Designing a minibinder against a carboxyltransferase domain-containing protein

The target is a carboxyltransferase domain-containing protein.

Target sequence: MSRRILPSGRAALLVECDDLDDVLALHDALDASAPDGLVELVPAARTVLVAVDPRRLPLESAASWIRRASSSSTDASDRMDAAASAEPVVVRVRYDGEDLAAVAAELGLVVDDLVARHTAARWRVAFIGFAPGFAYLVGGSPTDWPFEVRRLAAPRTRVPAGAVGLAGGFSGAYPRESPGGWRLIGRTDAPLWDASAQPPALLAPGTRVRFAAVGP

Starting binder sequence: SDDDPGYDPEKIKKRLKRFAKGEVTIEELKKSKNLFYRNVAEYVEYKLKKGVKDYRSLVNAQSDTWVKI

Backbone model:
Amino acid sequence: MSRRILPSGRAALLVECDDLDDVLALHDALDASAPDGLVELVPAARTVLVAVDPRRLPLESAASWIRRASSSSTDASDRMDAAASAEPVVVRVRYDGEDLAAVAAELGLVVDDLVARHTAARWRVAFIGFAPGFAYLVGGSPTDWPFEVRRLAAPRTRVPAGAVGLAGGFSGAYPRESPGGWRLIGRTDAPLWDASAQPPALLAPGTRVRFAAVGP
Amino acid sequence: SDDDPGYDPEKIKKRLKRFAKGEVTIEELKKSKNLFYRNVAEYVEYKLKKGVKDYRSLVNAQSDTWVKI
């Protein structure tokens, strides 16, 4: 692992990671040992932003913490066992998406097989998107979700709220109307973002997720 | 103009980089005719409420992913 810790303004550090697996491992390590003064860990595809209150956690101290957490090892077997016993957030999906049949055909699958694979996969929130409540989900392993799905060549100007989609190795659901190029396989009524809830986002980084098919 | 209503990844990336530099304000994103920028503005406002003061660096770090994925 070749992680670089970069300054990011006066109240954050940006940690560059090798790949998404490295991001997820770092996020878990930091989350397990978060000191007072951490405001938030914000993972992305190849980075983790570490936002702090510098009066409570000076940036030099935060950098030292990140380096120590990076060198510690967590027994992967123990974490996998704990994750397997945790109750996932279940997102109910009506699989009536505009692109469902086309995606299935492109993957060499019958639609019912694609739906079965999507619902059987053990998803995890890797990082959040541009809209409040949007989460990028990854499968737990290539065995869970081996597929890569290309975005639309011509993105939609208006993807409806609740649309469930695929892009690259990710799944996700649009919490509100927005433009986007993800391939749409279904829709959900799950409360992905509720400003009156605590927390308002249903899906936060690290959350385990399962999809469940609901009838027409 | 970099405030077009359509979805163009390269234009969106450019405007988000200008936002990261302070050349575009949260209010400009909120008033955009483009739903993508209005959603980014809401995301930024939520992060501010949570105490993430360096929201411009946050957007910069995630902008490439948001546009490509």

Every structure and every effect on binding described here is computed, not measured in an experiment.

The first mutant changes binder Gln62 to Arg. In helix 4, the glutamine hydrogen bonds to the backbone of target Pro43 and Ile128 and rests against Ala44. The mutation is predicted to weaken binding, so the starting design remains the parent sequence, the best so far. The binder shifts, and arginine lies against target Val42 and Phe130 without either hydrogen bond. A long, charged side chain probably fits this site poorly.

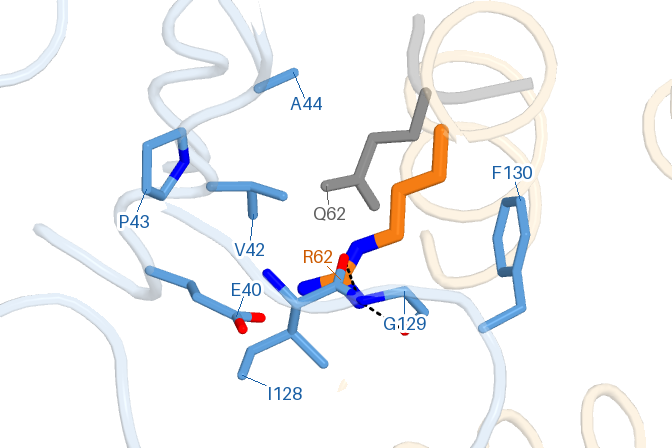
Gln62 to Arg near target Pro43, Ile128 and Phe130, with the old side chain gray, the new one orange and target residues blue. Each close-up shows one of several predicted models, with close polar atoms joined by dashes; a bond that most other predictions lack is treated as absent in the text.

In helix 3, binder Tyr46 lies against target Trp193 and Pro200. Changing Tyr46 to Arg is predicted to be tolerated, but brings no gain and is not kept. Arginine retains only the Trp193 contact, where its flat guanidinium group may partly substitute for the ring.

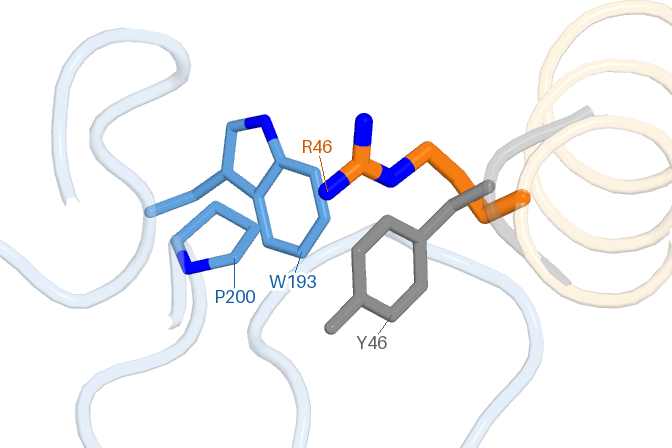
Tyr46 to Arg beside target Trp193 and Pro200.

The next mutant changes binder Gln62 to Met, again replacing the amide that bonds to the backbone of target Pro43 and Ile128. It is inferior by the score and is dropped. Methionine touches target Ala44 and Phe130 but makes neither bond. Since a neutral replacement also falls short, lost hydrogen bonding is a likelier common cause than charge alone.

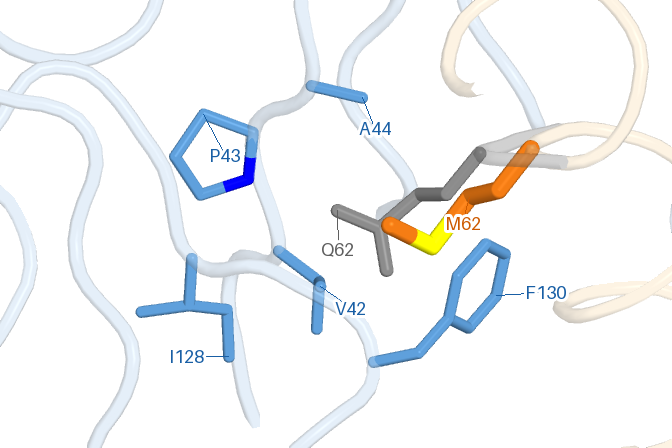
Gln62 to Met among target Pro43, Ala44, Ile128 and Phe130.

Binder Lys47, in helix 3, forms a salt bridge with target Glu40. Mutating Lys47 to Ile leaves predicted binding about the same, and the parent sequence stands. Isoleucine finds no lasting partner on the target, which suggests that this salt bridge contributes little overall.

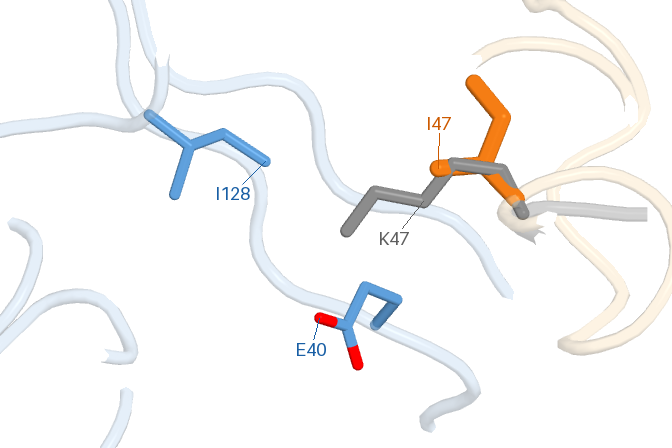
Lys47 to Ile near target Glu40 and Ile128.

A double mutant changes binder Arg15 to Lys and Val52 to Asn. Arg15, in helix 1, has no stable target contact, while Val52, in the loop between helices 3 and 4, touches target Glu40 and Ala51. The pair is predicted to be neutral and is not adopted. Lys15 stays out of contact, Asn52 hydrogen bonds to Glu40, and binder Asp54 meets target Ala12. The new interactions may offset the lost packing.

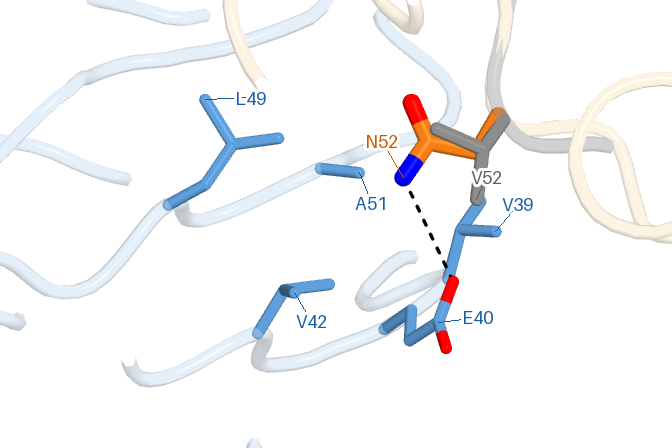
Val52 to Asn near target Glu40 and Ala51.

Two helix 3 mutations come together, Phe36 to Ile and Tyr43 to Glu. Both original rings touch target Phe130, with Phe36 also reaching Pro179 and Tyr43 reaching Ile128. The combination is predicted to be tolerated, without displacing the parent sequence. Ile36 keeps the Phe130 contact, while Glu43 only grazes target Pro132 and Trp193. New hydrogen bonds, from binder Asn39 to the Phe130 backbone and from binder Glu42 to Trp193, may compensate for the missing rings.

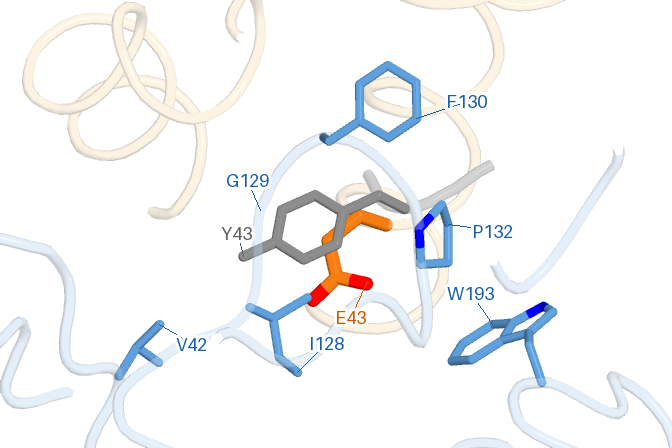
Tyr43 to Glu among target Ile128, Phe130, Pro132 and Trp193.

Binder Trp66, in helix 4, covers target Gly129 and Phe130 and hydrogen bonds to the backbone of Ile128. Changing Trp66 to Ile is predicted to strengthen binding, and this mutant becomes the parent sequence. Isoleucine gives up the hydrogen bond, keeps the packing and adds target Tyr136. Binder Leu16, Val59 and Gln62 now meet Phe130, although Gln62 loses its bond to target Pro43. The smaller side chain plausibly lets more of the binder close around the Phe130 ring.

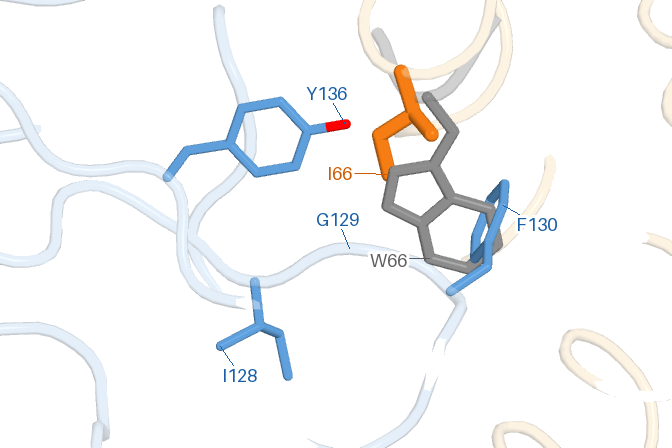
Trp66 to Ile beside target Ile128, Gly129, Phe130 and Tyr136.

Changing binder Tyr43 to Phe removes the hydroxyl from a ring that now rests on target Phe130. Predicted binding is essentially unchanged, and tyrosine stays. Phenylalanine contacts both target Ile128 and Phe130, so the hydroxyl appears dispensable on this nonpolar patch.

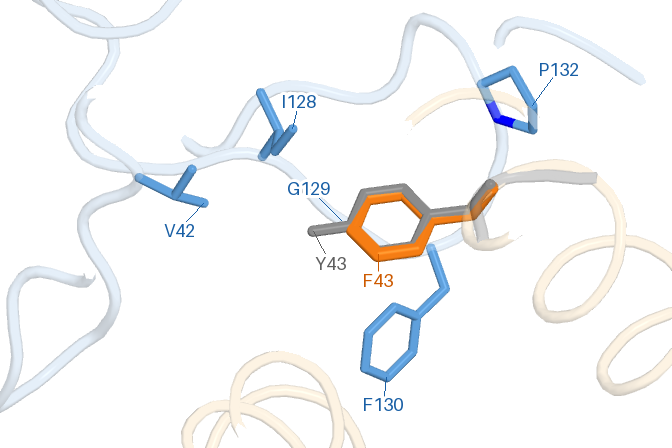
Tyr43 to Phe near target Ile128 and Phe130.

Mutating binder Ile66 to Gly removes the side chain that touches target Gly129, Phe130 and Tyr136. This is predicted to be damaging, and isoleucine is retained. Glycine scarcely reaches the two rings, and the binder's tail rearranges, with Ile69 losing target Phe170 and its backbone bond to Trp182. Lost packing and glycine's tendency to loosen helices could both contribute.

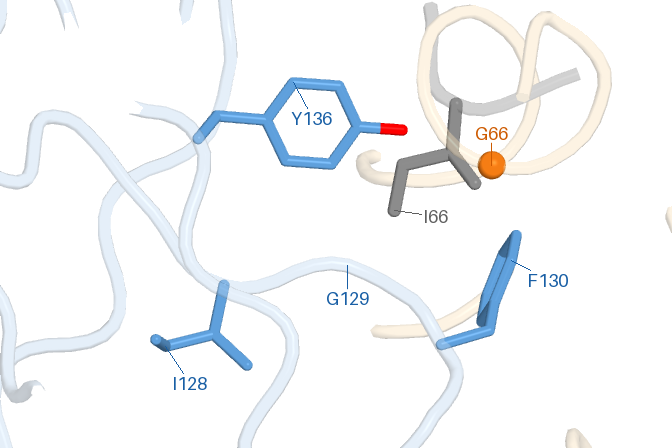
Ile66 to Gly beside target Gly129, Phe130 and Tyr136.

Another mutant combines binder Val52 to Leu with Ile69 to Met. Val52 touches target Ala51, while the terminal Ile69 sits among target Tyr136, Phe170 and Trp182, its backbone bonded to Trp182. The pair is predicted to weaken binding and is discarded. Leu52 only brushes target Leu49 and Ala51, and Met69 lies on target Ala167, Gly168 and Phe170. Partly leaving the aromatic cluster may be costly, but neither mutation is tested alone.

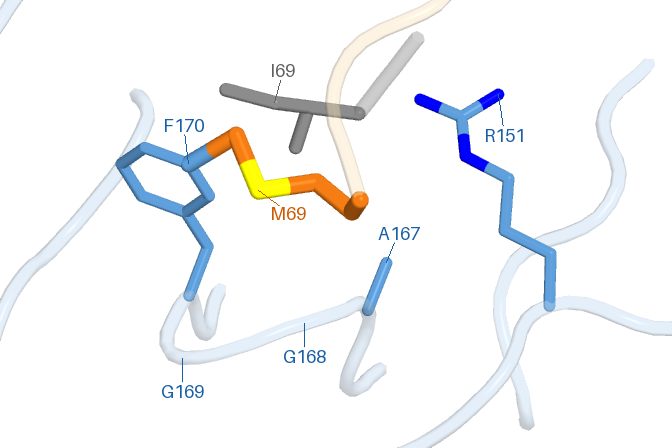
Ile69 to Met near target Ala167, Gly168 and Phe170, with the old binder superimposed on the new pose.

Next come binder Gly6 to Ser and Leu16 to Pro. Gly6, in the opening loop, lightly touches target Thr157 and Pro179, and Leu16, in helix 1, leans on target Phe130. The mutant is predicted to be severely damaging and is rejected. It has no reliably modelled bound position, so new contacts cannot be assigned. Proline may break helix 1, although an effect of the serine cannot be excluded.

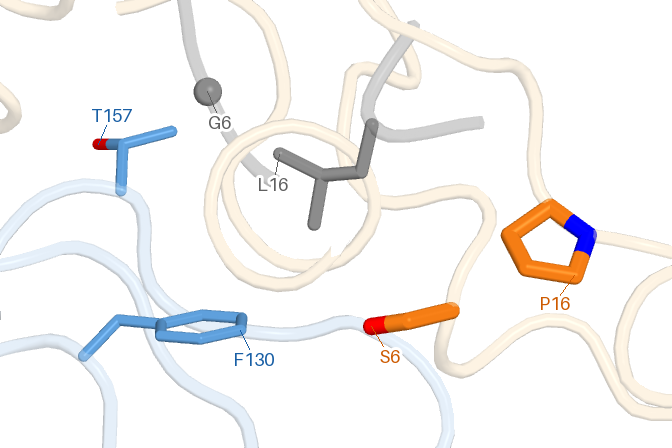
Gly6 to Ser and Leu16 to Pro, overlaid on the parent's pose near target Thr157 and Phe130.

Binder Leu35 to Pro is paired with Asn60 to Leu. Leu35, early in helix 3, touches target Glu177 and Ser178, whereas Asn60, in helix 4, has no persistent target contact. This mutant is superior by the score, and both mutations enter the parent sequence. Pro35 rests on target Pro179, binder Asn39 gains target Pro132, and Leu60 remains out of contact. Proline is often accommodated near the start of a helix, and leucine favors helices more than asparagine does, so either might help.

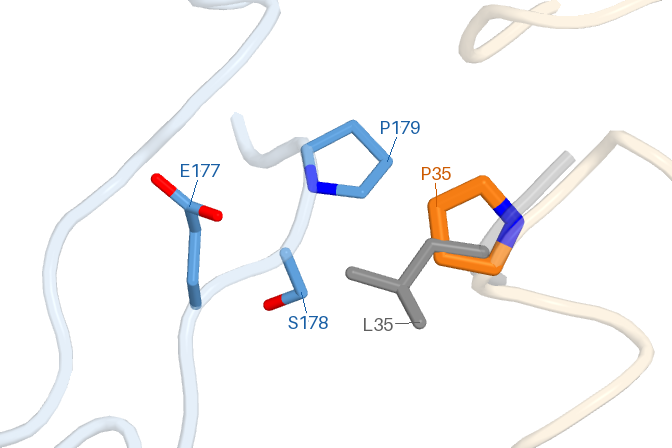
Leu35 to Pro beside target Glu177, Ser178 and Pro179.

In the loop after helix 3, a mutant changes binder Val52 to Glu and Asp54 to Asn. Val52 touches target Ala51, and Asp54 lies on target Gly9 and Ala12. The mutations are predicted to weaken binding greatly and are not kept. Glu52 puts a negative charge close to target Glu40, whose salt bridge with binder Lys50 disappears, and Asn54 keeps only Ala12. Repulsion is a likely cause, though the change at position 54 may share the blame.

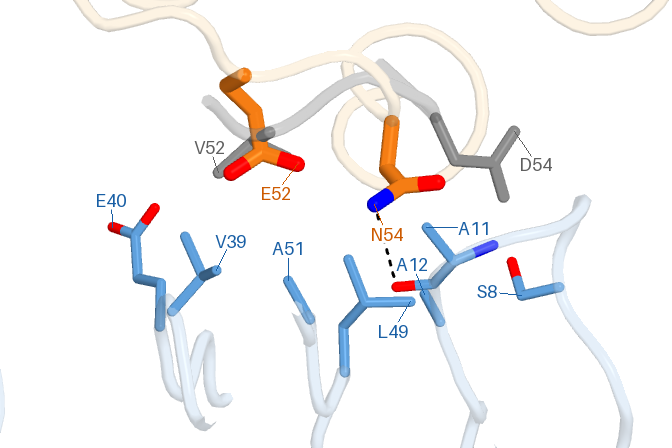
Val52 to Glu and Asp54 to Asn near target Ala12, Glu40 and Ala51.

Changing binder Lys50 to Met, in helix 3, removes that salt bridge to target Glu40 directly. The mutation is predicted to be damaging, so lysine stays. Methionine makes only a glancing contact with target Val39. With no other contacts changing, the lost charge pair is the simplest explanation.

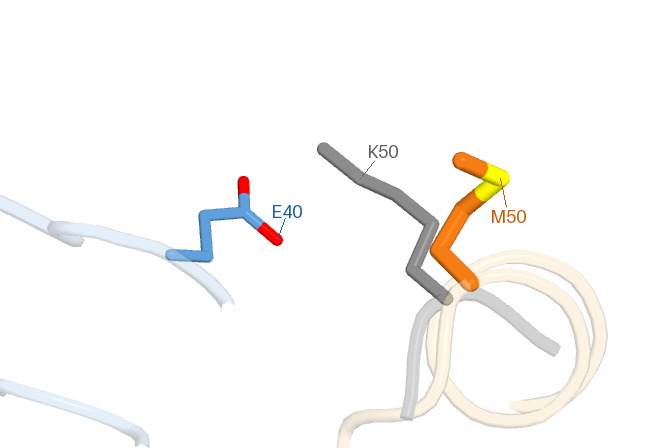
Lys50 to Met beside target Glu40.

Binder Lys47 also forms a salt bridge with target Glu40 and lies against it. Mutating Lys47 to Met is predicted to be advantageous, and the change is carried forward. Methionine only skims target Glu40 and Ile128, but binder Asp54 gains a bond to the backbone of target Arg10, while binder Gln62 and Thr65 reach target Val42 and Ala44, respectively. The benefit may therefore be indirect. The local contacts do not explain why methionine helps when isoleucine, in an earlier parent sequence, does not.

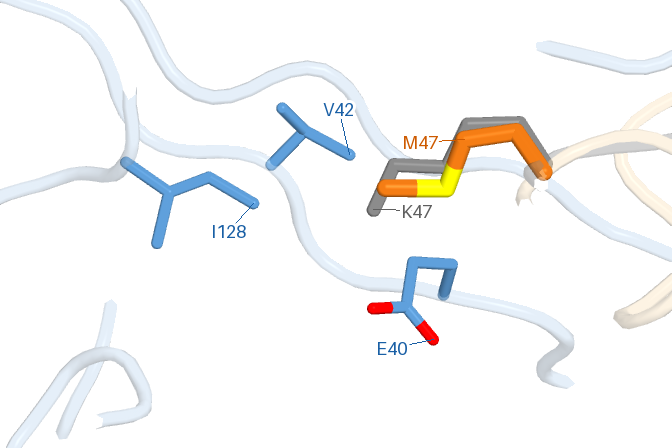
Lys47 to Met near target Glu40, Val42 and Ile128.

Binder Asn39, in helix 3, touches target Ala131. Changing Asn39 to Tyr gives a mutant that is far inferior by the score and is set aside. Tyrosine keeps Ala131, adds target Arg176 and Ser178, and bonds to the backbone of Glu177. However, binder Asp54 loses its hydrogen bonds to the backbone of target Arg10 and Ala11. The bulky ring may gain local contacts by disturbing the fit elsewhere.

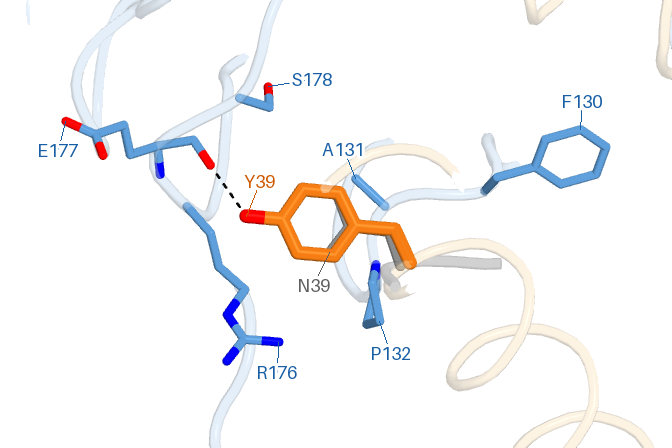
Asn39 to Tyr among target Ala131, Arg176, Glu177 and Ser178.

Mutating binder Leu16 to Phe enlarges the helix 1 side chain that meets target Phe130. Binding is predicted to weaken, and leucine remains. The new ring still touches Phe130, while binder Thr65 loses target Ala44. Crowding is possible, but the contacts offer no clear explanation.

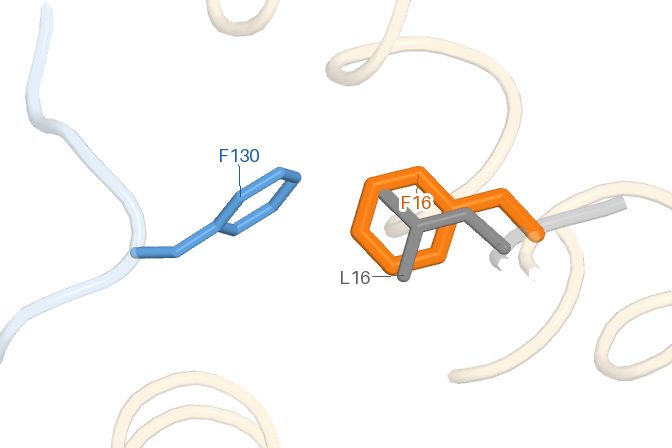
Leu16 to Phe beside target Phe130.

Changing binder Ile66 to Ala shortens the side chain that spans target Gly129, Phe130 and Tyr136. This is predicted to be damaging and is not adopted. Alanine reaches only Phe130, and binder Asp54 trades its bonds to the target backbone for one to target Ser8. Since alanine suits helices yet falls short as glycine does, lost packing is the likelier shared cause. Tryptophan is also inferior to isoleucine, suggesting a preference for intermediate size.

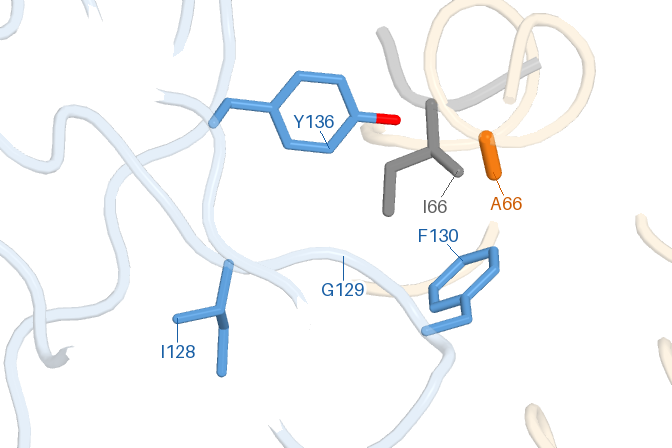
Ile66 to Ala beside target Gly129, Phe130 and Tyr136.

The best design overall carries Leu35 to Pro, Lys47 to Met, Asn60 to Leu and Trp66 to Ile. It is far superior to the starting design by the score, and its interface is predicted with confidence.

Final binder sequence: SDDDPGYDPEKIKKRLKRFAKGEVTIEELKKSKNPFYRNVAEYVEYMLKKGVKDYRSLVLAQSDTIVKI

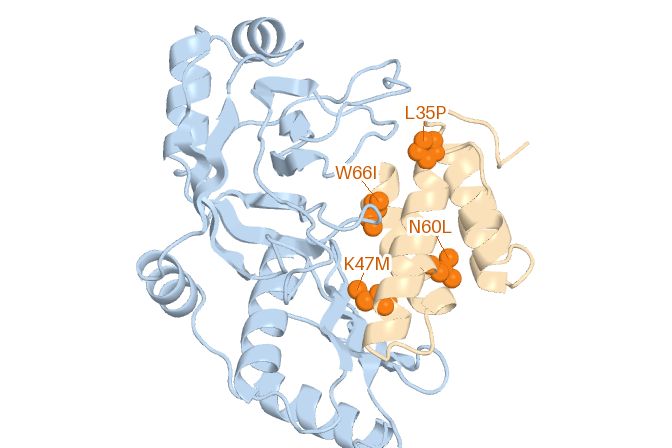
The final complex, with the target pale blue, the binder pale orange and side chains that differ from the start as orange spheres.

The predictions favor a binder that surrounds target Phe130 with nonpolar side chains, here Leu16, Phe36, Val40, Tyr43, Val59 and Ile66. Fit seems to matter more than bulk: isoleucine is preferred at position 66 and leucine at 16, while the rings at 36 and 43 are replaceable. Binder Ile69 extends this surface to target Tyr136, Phe170 and Trp182. Binder Pro35 and Leu60 are favored as a pair.

Around this core, the predictions favor glutamine at binder position 62 to bond with the target backbone, a compact residue such as asparagine at 39, and a fit that holds binder Asp54 against the target loop at Arg10 and Ala11. Near target Glu40, they favor lysine at binder position 50 but methionine at 47. They disfavor very small side chains at 66 and aromatic bulk at 16 or 39. On the less certain evidence of double mutants, they also argue against negative charge at 52, methionine at 69 and proline at 16, within helix 1.